# Fitting a minibinder to ribosomal protein bL9

A phenylalanine sits on a strand of the target, with leucine and isoleucine side chains beside it and acidic residues nearby. The target is bacterial bL9, a protein of the large ribosomal subunit, and the binder is a helical design of 65 residues. Every structure and binding effect described here is predicted by computation, and none has been measured.

Target sequence: MELILKQTIDTLGEEGAVVNVKPGYGRNYLIPQGLAALATKAAMVERDRNMAAIQARLDAERKDAESIAKKIDGTIITITMRSGEDNKLYGSVTSSDLADKLAELGITVDKRKILLDEPLKNLGEFNISYKAGYQVFGEFKVLIVPFGAEKAPAAPSAQAEAAEEETSSDE

Starting binder: GEEDEFSPDQKIKLRNFQKMAREYEEEREVRVSKEEIQRFIYEMVRKGVTLQEFLKRFKAWIEEN

Predicted starting complex, target first:
């Protein structure tokens, strides 16, 4: 079933695109909800007449999404958490926690667009995706570290062995 | 299985790739089997591609088949 999209739909396409969908999805959801229309000759002519306006909206949306994604792509956030054995956290780090940390850096995001289905439950380094717009994603890095490591992080593992021996002498 | 050997970071990517592929399949007609899609996803996780790159490669791969 060929449809013309009336608005941008993440997995289908942008406003004004002609897409092929499962007939039930088109007939029972997309069309009744006003999200798409049948790709008739009349509908195609109307789309063509409106193409300049459609493209202007899409360009603005893409520019906004790319700007957000670019700000996120270079971002690293650090979260200090209590941990138990095997690098497991006693708590967890949620999308809300990540959004709050990004906001502290001056990057305001929608926590629902942080692509994390389940809270983080381990120490380590994580690359988290953010949906900035239609087919535009940013990726930021999250360092989850135990208490103490942030203030006086051990040097690389080679130095950590030496540092442990030296720090046995009380200061 | 194969996913049991993924790091916690790789498991996050795996879930995101699986979700995106499932949404694509639910909203569109695809000709490839679910097993083929899962193999593709595992390969992309092992290569360490970003979600942006996964989407680009997945769409191209679906259209070829």
């Amino acid at each position: 079933m060929e449809l013309i999209l009336k608005q941008t739909i993440d997995t289908l396409g942008e406003e004004g695109a002609v897409v092929n969908v499962k007939p039930g999805y088109g007939r029972n959801y997309l069309i009744p909800q006003g999200l798409a229309a049948l790709a008739t000759k009349a509908a195609m002519v109307e789309r063509d007449r409106n193409m300049a306006a459609i493209q202007a909206r899409l360009d603005a949306e893409r520019k906004d999404a790319e700007s957000i994604a670019k700000k996120i792509d270079g971002t690293i956030i650090t979260i200090t958490m209590r941990s138990g054995e095997d690098n497991k956290l006693y708590g967890s780090v949620t999308s809300s926690d990540l959004a709050d940390k990004l906001a502290e850096l001056g990057i305001t995001v929608d926590k629902r667009k942080i692509l994390l289905d389940e809270p983080l439950k381990n120490l380590g380094e994580f690359n988290i995706s953010y949906k900035a717009g239609y087919q535009v994603f940013g990726e930021f890095k999250v360092l989850i570290v135990p208490f103490g490591a942030e203030k006086a992080p051990a040097a690389p593992s080679a130095q950590a062995e030496a540092a442990e021996e030296e720090t046995s002498s009380d200061e | 299985g194969e996913e049991d050997e993924f790091s916690p970071d790789q498991k996050i990517k795996l879930r995101n790739f699986q979700k995106m592929a499932r949404e694509y399949e639910e909203e569109r007609e695809v000709r490839v089997s679910k097993e083929e899609i899962q193999r593709f996803i595992y390969e992309m996780v092992r290569k360490g591609v970003t979600l942006q790159e996964f989407l680009k490669r997945f769409k191209a791969w679906i259209e070829e088949n």

The binder's first helix runs from that phenylalanine, the target's Phe126, to a patch formed by the target's Thr11, Leu12, Lys22 and Tyr25. Its third helix lies against the target's Phe137. Each mutant is made from and compared with the incumbent, the best design so far.

## Helix 1 and the patches at either end

I12M replaces the binder's Ile12, which nestles among the target's Leu116, Leu120, Phe126 and Ile128. The mutation is expected to reduce affinity sharply. No reliable bound arrangement emerges, so new contacts cannot be assigned. Methionine is also hydrophobic, which suggests that this cluster needs the compact, branched shape of isoleucine.

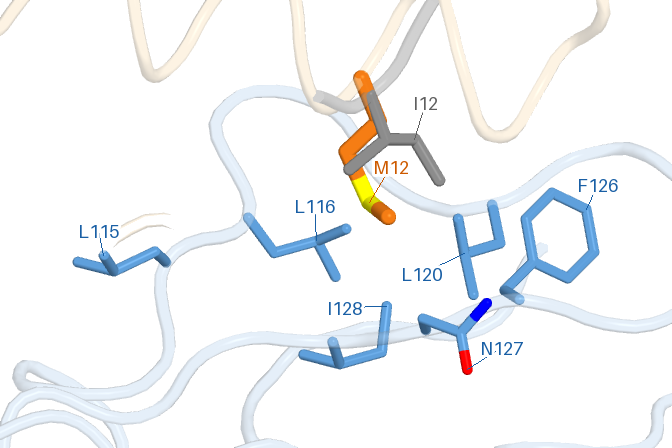
I12M, with the old side chain in gray, the new one in orange, and target residues including Leu116, Leu120, Phe126 and Ile128 in blue. These views use one predicted model apiece and draw its polar contacts as dashes; the discussion ignores those that don't recur across predictions.

The next mutant pairs D9L with R15K. The binder's Asp9 rests on the target's Phe126 and hydrogen-bonds to the backbone of Asn127, while its Arg15 forms a salt bridge with the target's Glu118. The pair comes out far behind in the prediction, and its placement on the target is uncertain. Leucine cannot make aspartate's hydrogen bond, and lysine has less reach than arginine, so either could be responsible.

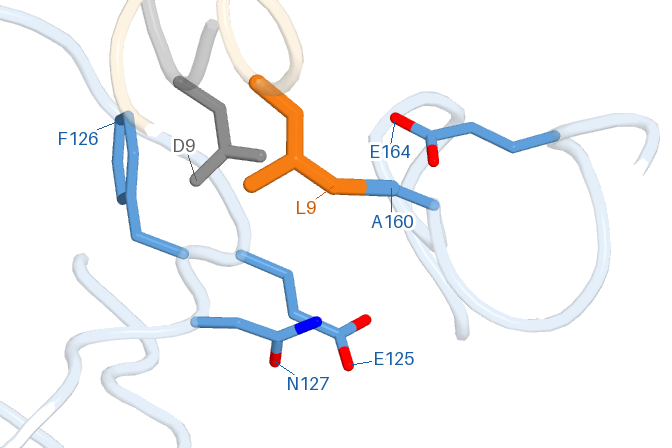
D9L, with the target's Glu125, Phe126 and Asn127.

P8W and E27F alter opposite ends of helix 1. Pro8 touches the target's Asn122 and Phe126, and Glu27 hydrogen-bonds to the target's Thr11 and Tyr25 while lying against Leu12 and Tyr25. Together the mutations are predicted to diminish binding. Trp8 retains only Asn122, and Phe27 touches Thr11, Leu12 and Tyr25 without the hydrogen bonds. The binder's Ile12 also loses the target's Leu116 and Leu120, hinting that added bulk shifts the helix.

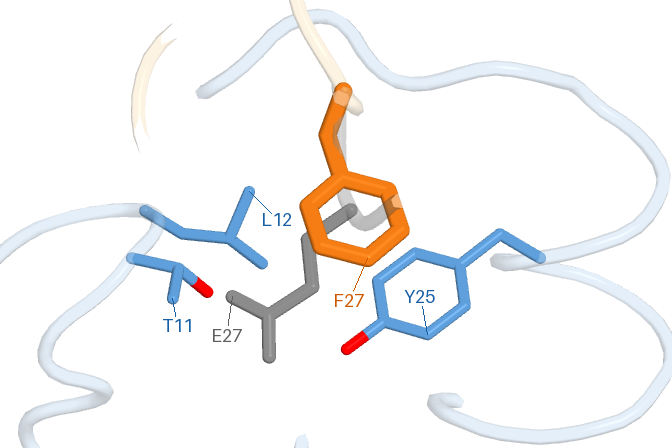
E27F, with the target's Thr11, Leu12 and Tyr25.

D9Y and E27Q replace two binder acids, one bonded to the target's Asn127 backbone and the other to its Thr11 and Tyr25. This mutant is inferior by the score. Tyr9 lies against Phe126 and Asn127 but lacks the hydrogen bond. Gln27 keeps the bond to Thr11, loses that to Tyr25, and gains bonds to the target's backbone at Asp10 and Lys22. The losses may outweigh the gains, though neither mutation is isolated.

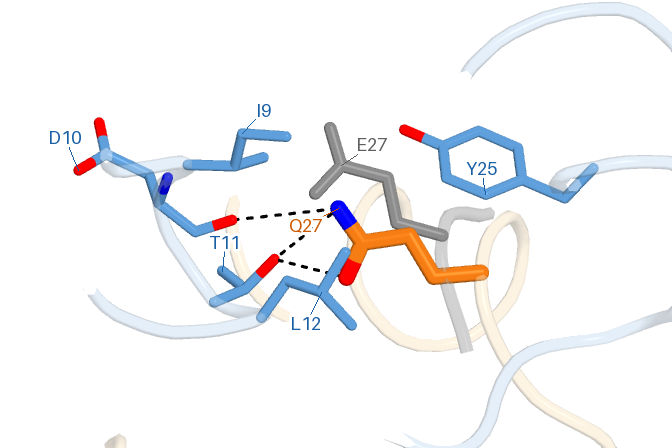
E27Q, with the target's Asp10, Thr11, Leu12 and Tyr25.

Y24D changes a helix 1 tyrosine that grazes the target's Thr11, and the accompanying T50H changes a loop residue resting on the target's Glu139. The result is expected to be a weaker binder. Without a dependable model of the complex, contacts cannot explain why.

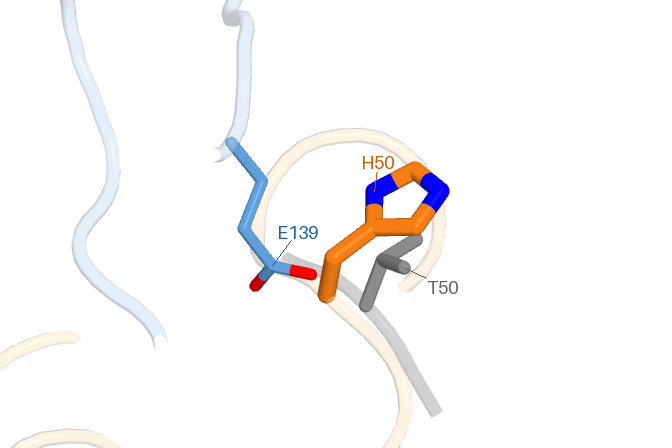
T50H, with the target's Glu139.

D9K, made alone, reverses the charge of the aspartate that meets the target's Phe126 and Asn127. It comes out behind in the prediction, with no well-defined binding mode. A positive charge might seem suited to this acidic region, but lysine cannot accept a hydrogen bond as aspartate does. That loss may be common to all the replacements at position 9.

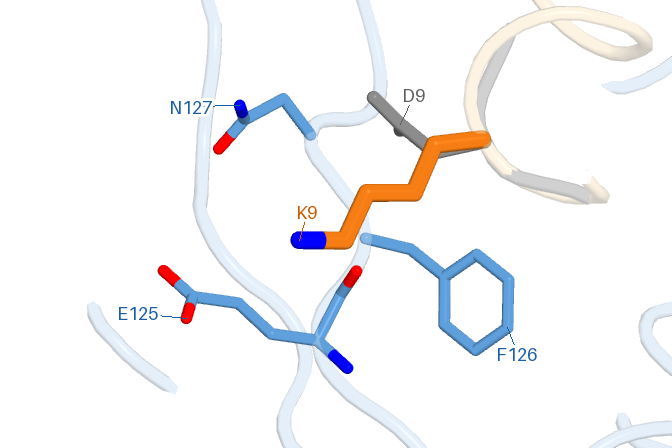
D9K, with the target's Glu125, Phe126 and Asn127.

## Helix 3 and the target's Phe137

The starting design is still the incumbent. L55I moves the branch point of the binder's Leu55, which leans on the target's Gln135. The mutation is expected to reduce affinity. Ile55 meets the target's Phe137 instead, and the binder's distant Pro8 loses the target's Asn122. Branching close to the backbone may disturb how the helix sits.

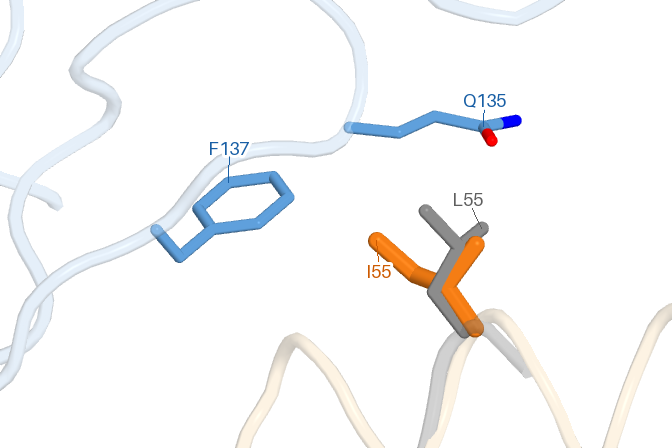
L55I, with the target's Gln135 and Phe137.

L51F enlarges the binder's Leu51, which contacts the target's Ser129 and Phe137. It is predicted to boost binding, and this mutant becomes the incumbent. Phe51 gives up Ser129 and spans the target's Leu115 and Phe137. The broader ring plausibly covers this hydrophobic surface better, enough to offset losses elsewhere, including the salt bridge from the binder's Lys13 to the target's Glu139.

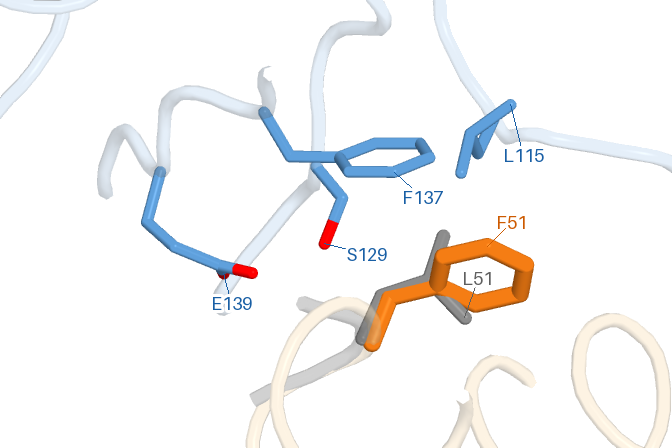
L51F, with the target's Leu115, Ser129, Phe137 and Glu139.

L55G removes a side chain that, with Phe51 in place, only brushes the target's Gln135 and Phe137. Predicted affinity is about the same, and the incumbent stays. Gly55 makes no lasting contact, suggesting that the leucine adds little in this background.

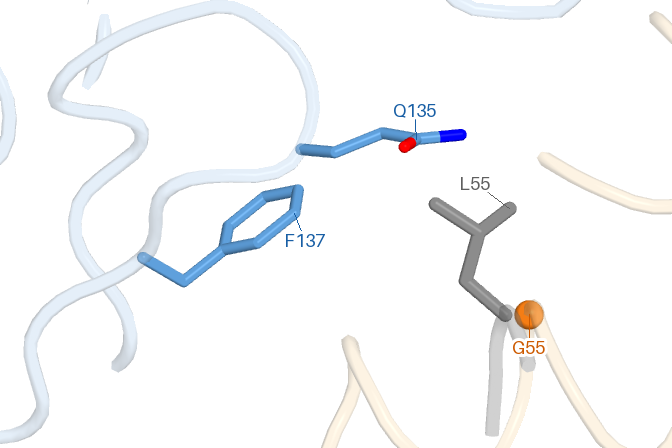
L55G, with the target's Gln135 and Phe137.

## Along both helices and the loop after helix 1

E23I puts a hydrophobic residue in place of the binder's Glu23, now in faint contact with the target's Thr11. The mutant comes out about level in the prediction and is not kept. Ile23 settles against Thr11, but the binder's Arg28 loses its hydrogen bond to the target's Leu12 backbone. The effects may cancel, or both may be small.

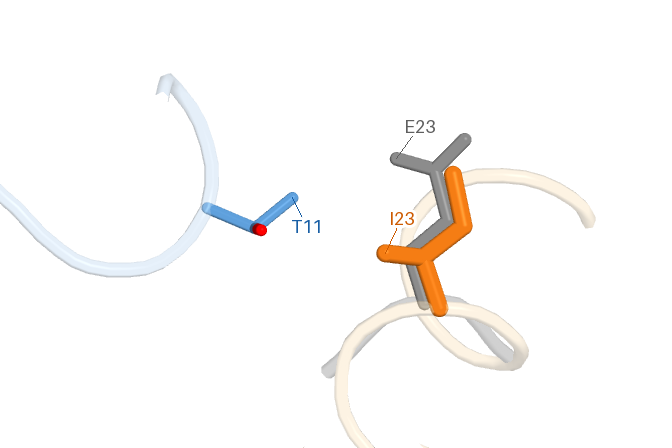
E23I, with the target's Thr11.

L55A shortens the leucine that skims the target's Gln135 and Phe137. Binding is predicted to be essentially unchanged, so Leu55 remains. Alanine, like glycine, has no steady partner on the target, and its greater preference for helices brings no evident benefit.

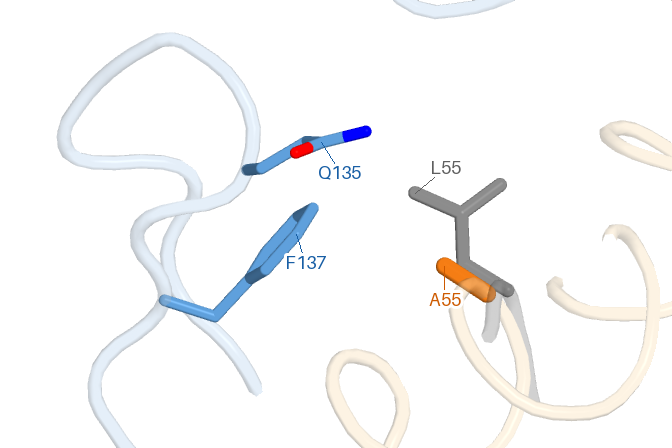
L55A, with the target's Gln135 and Phe137.

R28Y replaces the binder's loop arginine, which hydrogen-bonds to the backbone of the target's Thr11 and Leu12 and lies along Leu12. This mutant is far inferior by the score. Tyr28 scarcely reaches Thr11, and the return of the salt bridge from the binder's Lys13 to the target's Glu139 does not compensate. Arginine's length and multiple hydrogen-bond donors probably suit this exposed backbone in a way that a rigid ring cannot.

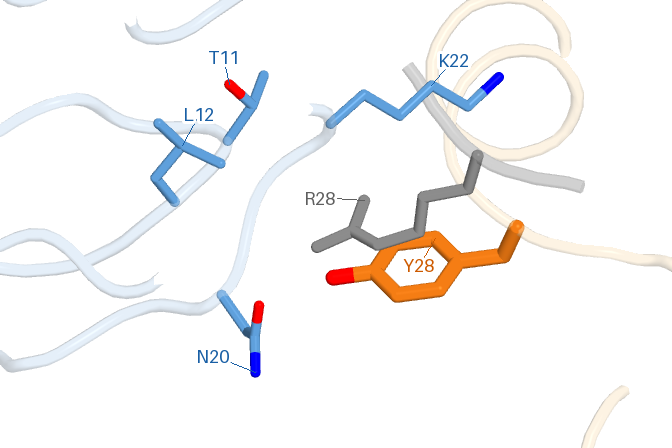
R28Y, with the target's Thr11, Leu12, Asn20 and Lys22.

I12W puts the largest side chain where isoleucine meets the target's Leu116, Leu120, Phe126 and Ile128. The mutant is expected to be a much weaker binder, and it cannot be placed on the target with confidence. Taken with methionine, tryptophan suggests that fit matters more here than hydrophobic bulk.

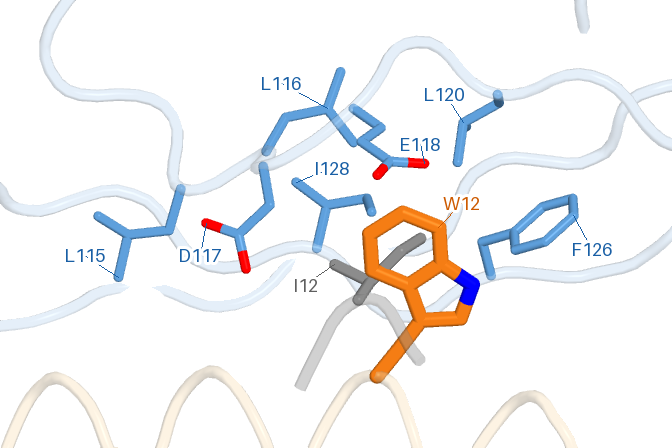
I12W, with target residues including Leu116, Leu120, Phe126 and Ile128.

## The patch around the target's Thr11 and Tyr25

M20A and E26K both lie in helix 1. Met20 now touches the target's Thr11, while Glu26 makes only glancing contact with the target's Lys22 and Tyr25. The combination is predicted to diminish binding. Ala20 has no persistent contact, and Lys26 stays as peripheral as the glutamate. Lost packing or repulsion from Lys22 could each account for the result.

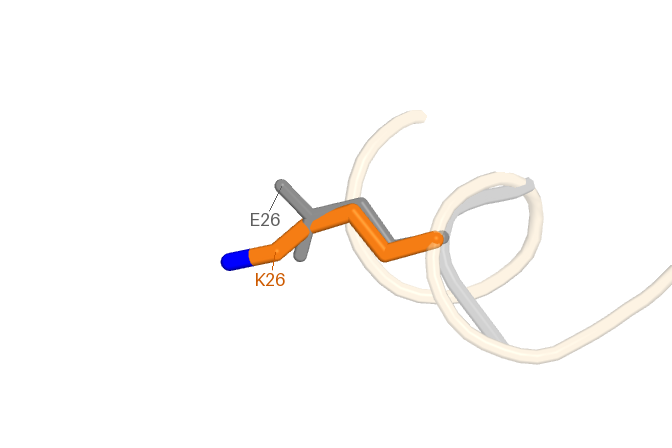
E26K on the binder, with no target residue near enough to be drawn.

E27A and E29D shorten two binder glutamates. In the incumbent, Glu27 hydrogen-bonds to the target's Thr11, rests on its Leu12 and Tyr25, and pairs backbone to backbone with its Lys22. Glu29, in the loop, also touches Lys22. The mutant comes out ahead in the prediction, and both mutations are carried forward. Ala27 keeps everything except the Thr11 bond, and Asp29 still touches Lys22. No new contact explains the gain. Alanine may avoid the cost of partly burying a charge, but the credit cannot be divided between the mutations.

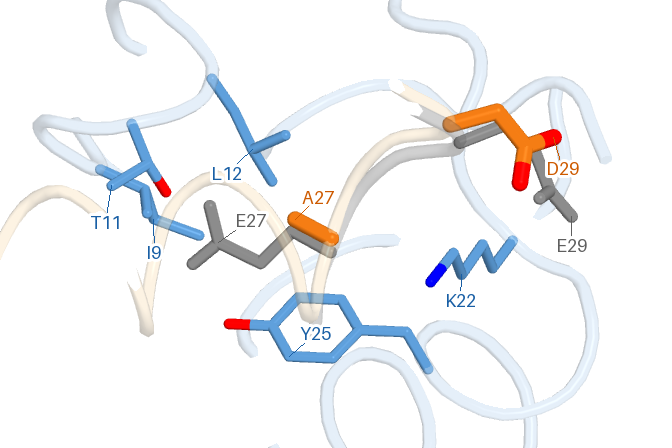
E27A and E29D, with the target's Thr11, Leu12, Lys22 and Tyr25.

Y24F removes the hydroxyl from the binder's Tyr24, which hardly meets the target's Thr11. It is expected to enhance affinity and is kept. Phe24 sits against Thr11, and the binder's Gln52 regains a hydrogen bond to the target's Phe137 backbone, although the binder's Arg28 loses its bond to the target's Leu12. The less polar ring may settle more readily against threonine's methyl group.

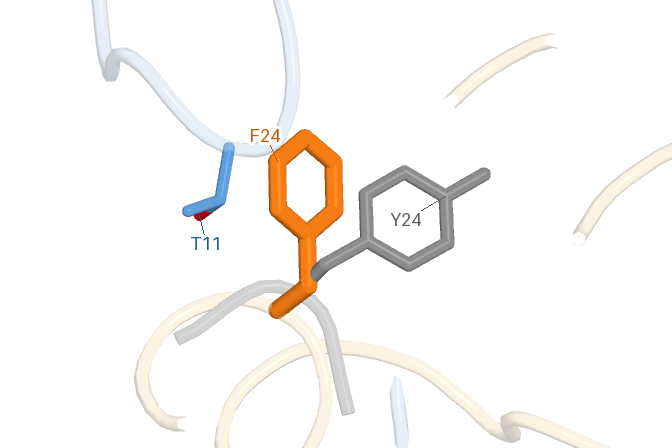
Y24F, with the target's Thr11.

## The interface as a whole

The best design carries Y24F, E27A, E29D and L51F. It comes out far ahead of the start in the prediction, with a confidently modelled interface.

Final binder: GEEDEFSPDQKIKLRNFQKMAREFEEARDVRVSKEEIQRFIYEMVRKGVTFQEFLKRFKAWIEEN

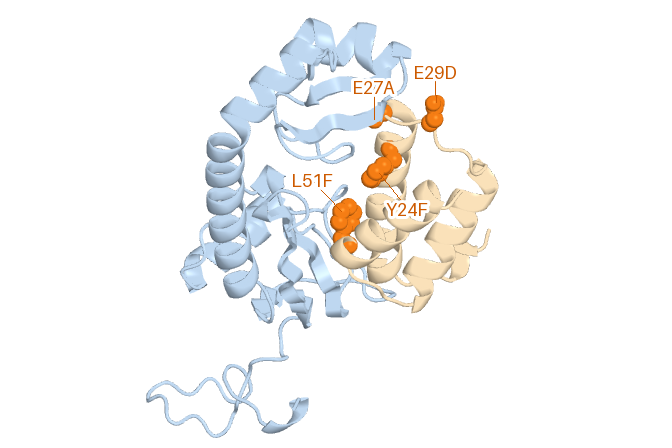
The final complex, with the target in pale blue, the binder in pale orange and the side chains that differ from the start as orange spheres.

At the target's Phe126 cluster, the predictions favor a compact, branched isoleucine at binder position 12, supported by an aspartate at 9 that bonds to the target's backbone. Arg15 remains paired with the target's Glu118, though it is never tested alone. Across the target's Leu115 and Phe137 they favor phenylalanine at binder position 51, after which position 55 tolerates a small residue.

Around the target's Thr11, Leu12 and Tyr25, the predictions favor a binder with arginine at 28, phenylalanine at 24 and, as a pair, alanine at 27 and aspartate at 29. They argue against longer or bulkier side chains at 12, giving up the aspartate at 9, and trading the arginine at 28 for tyrosine.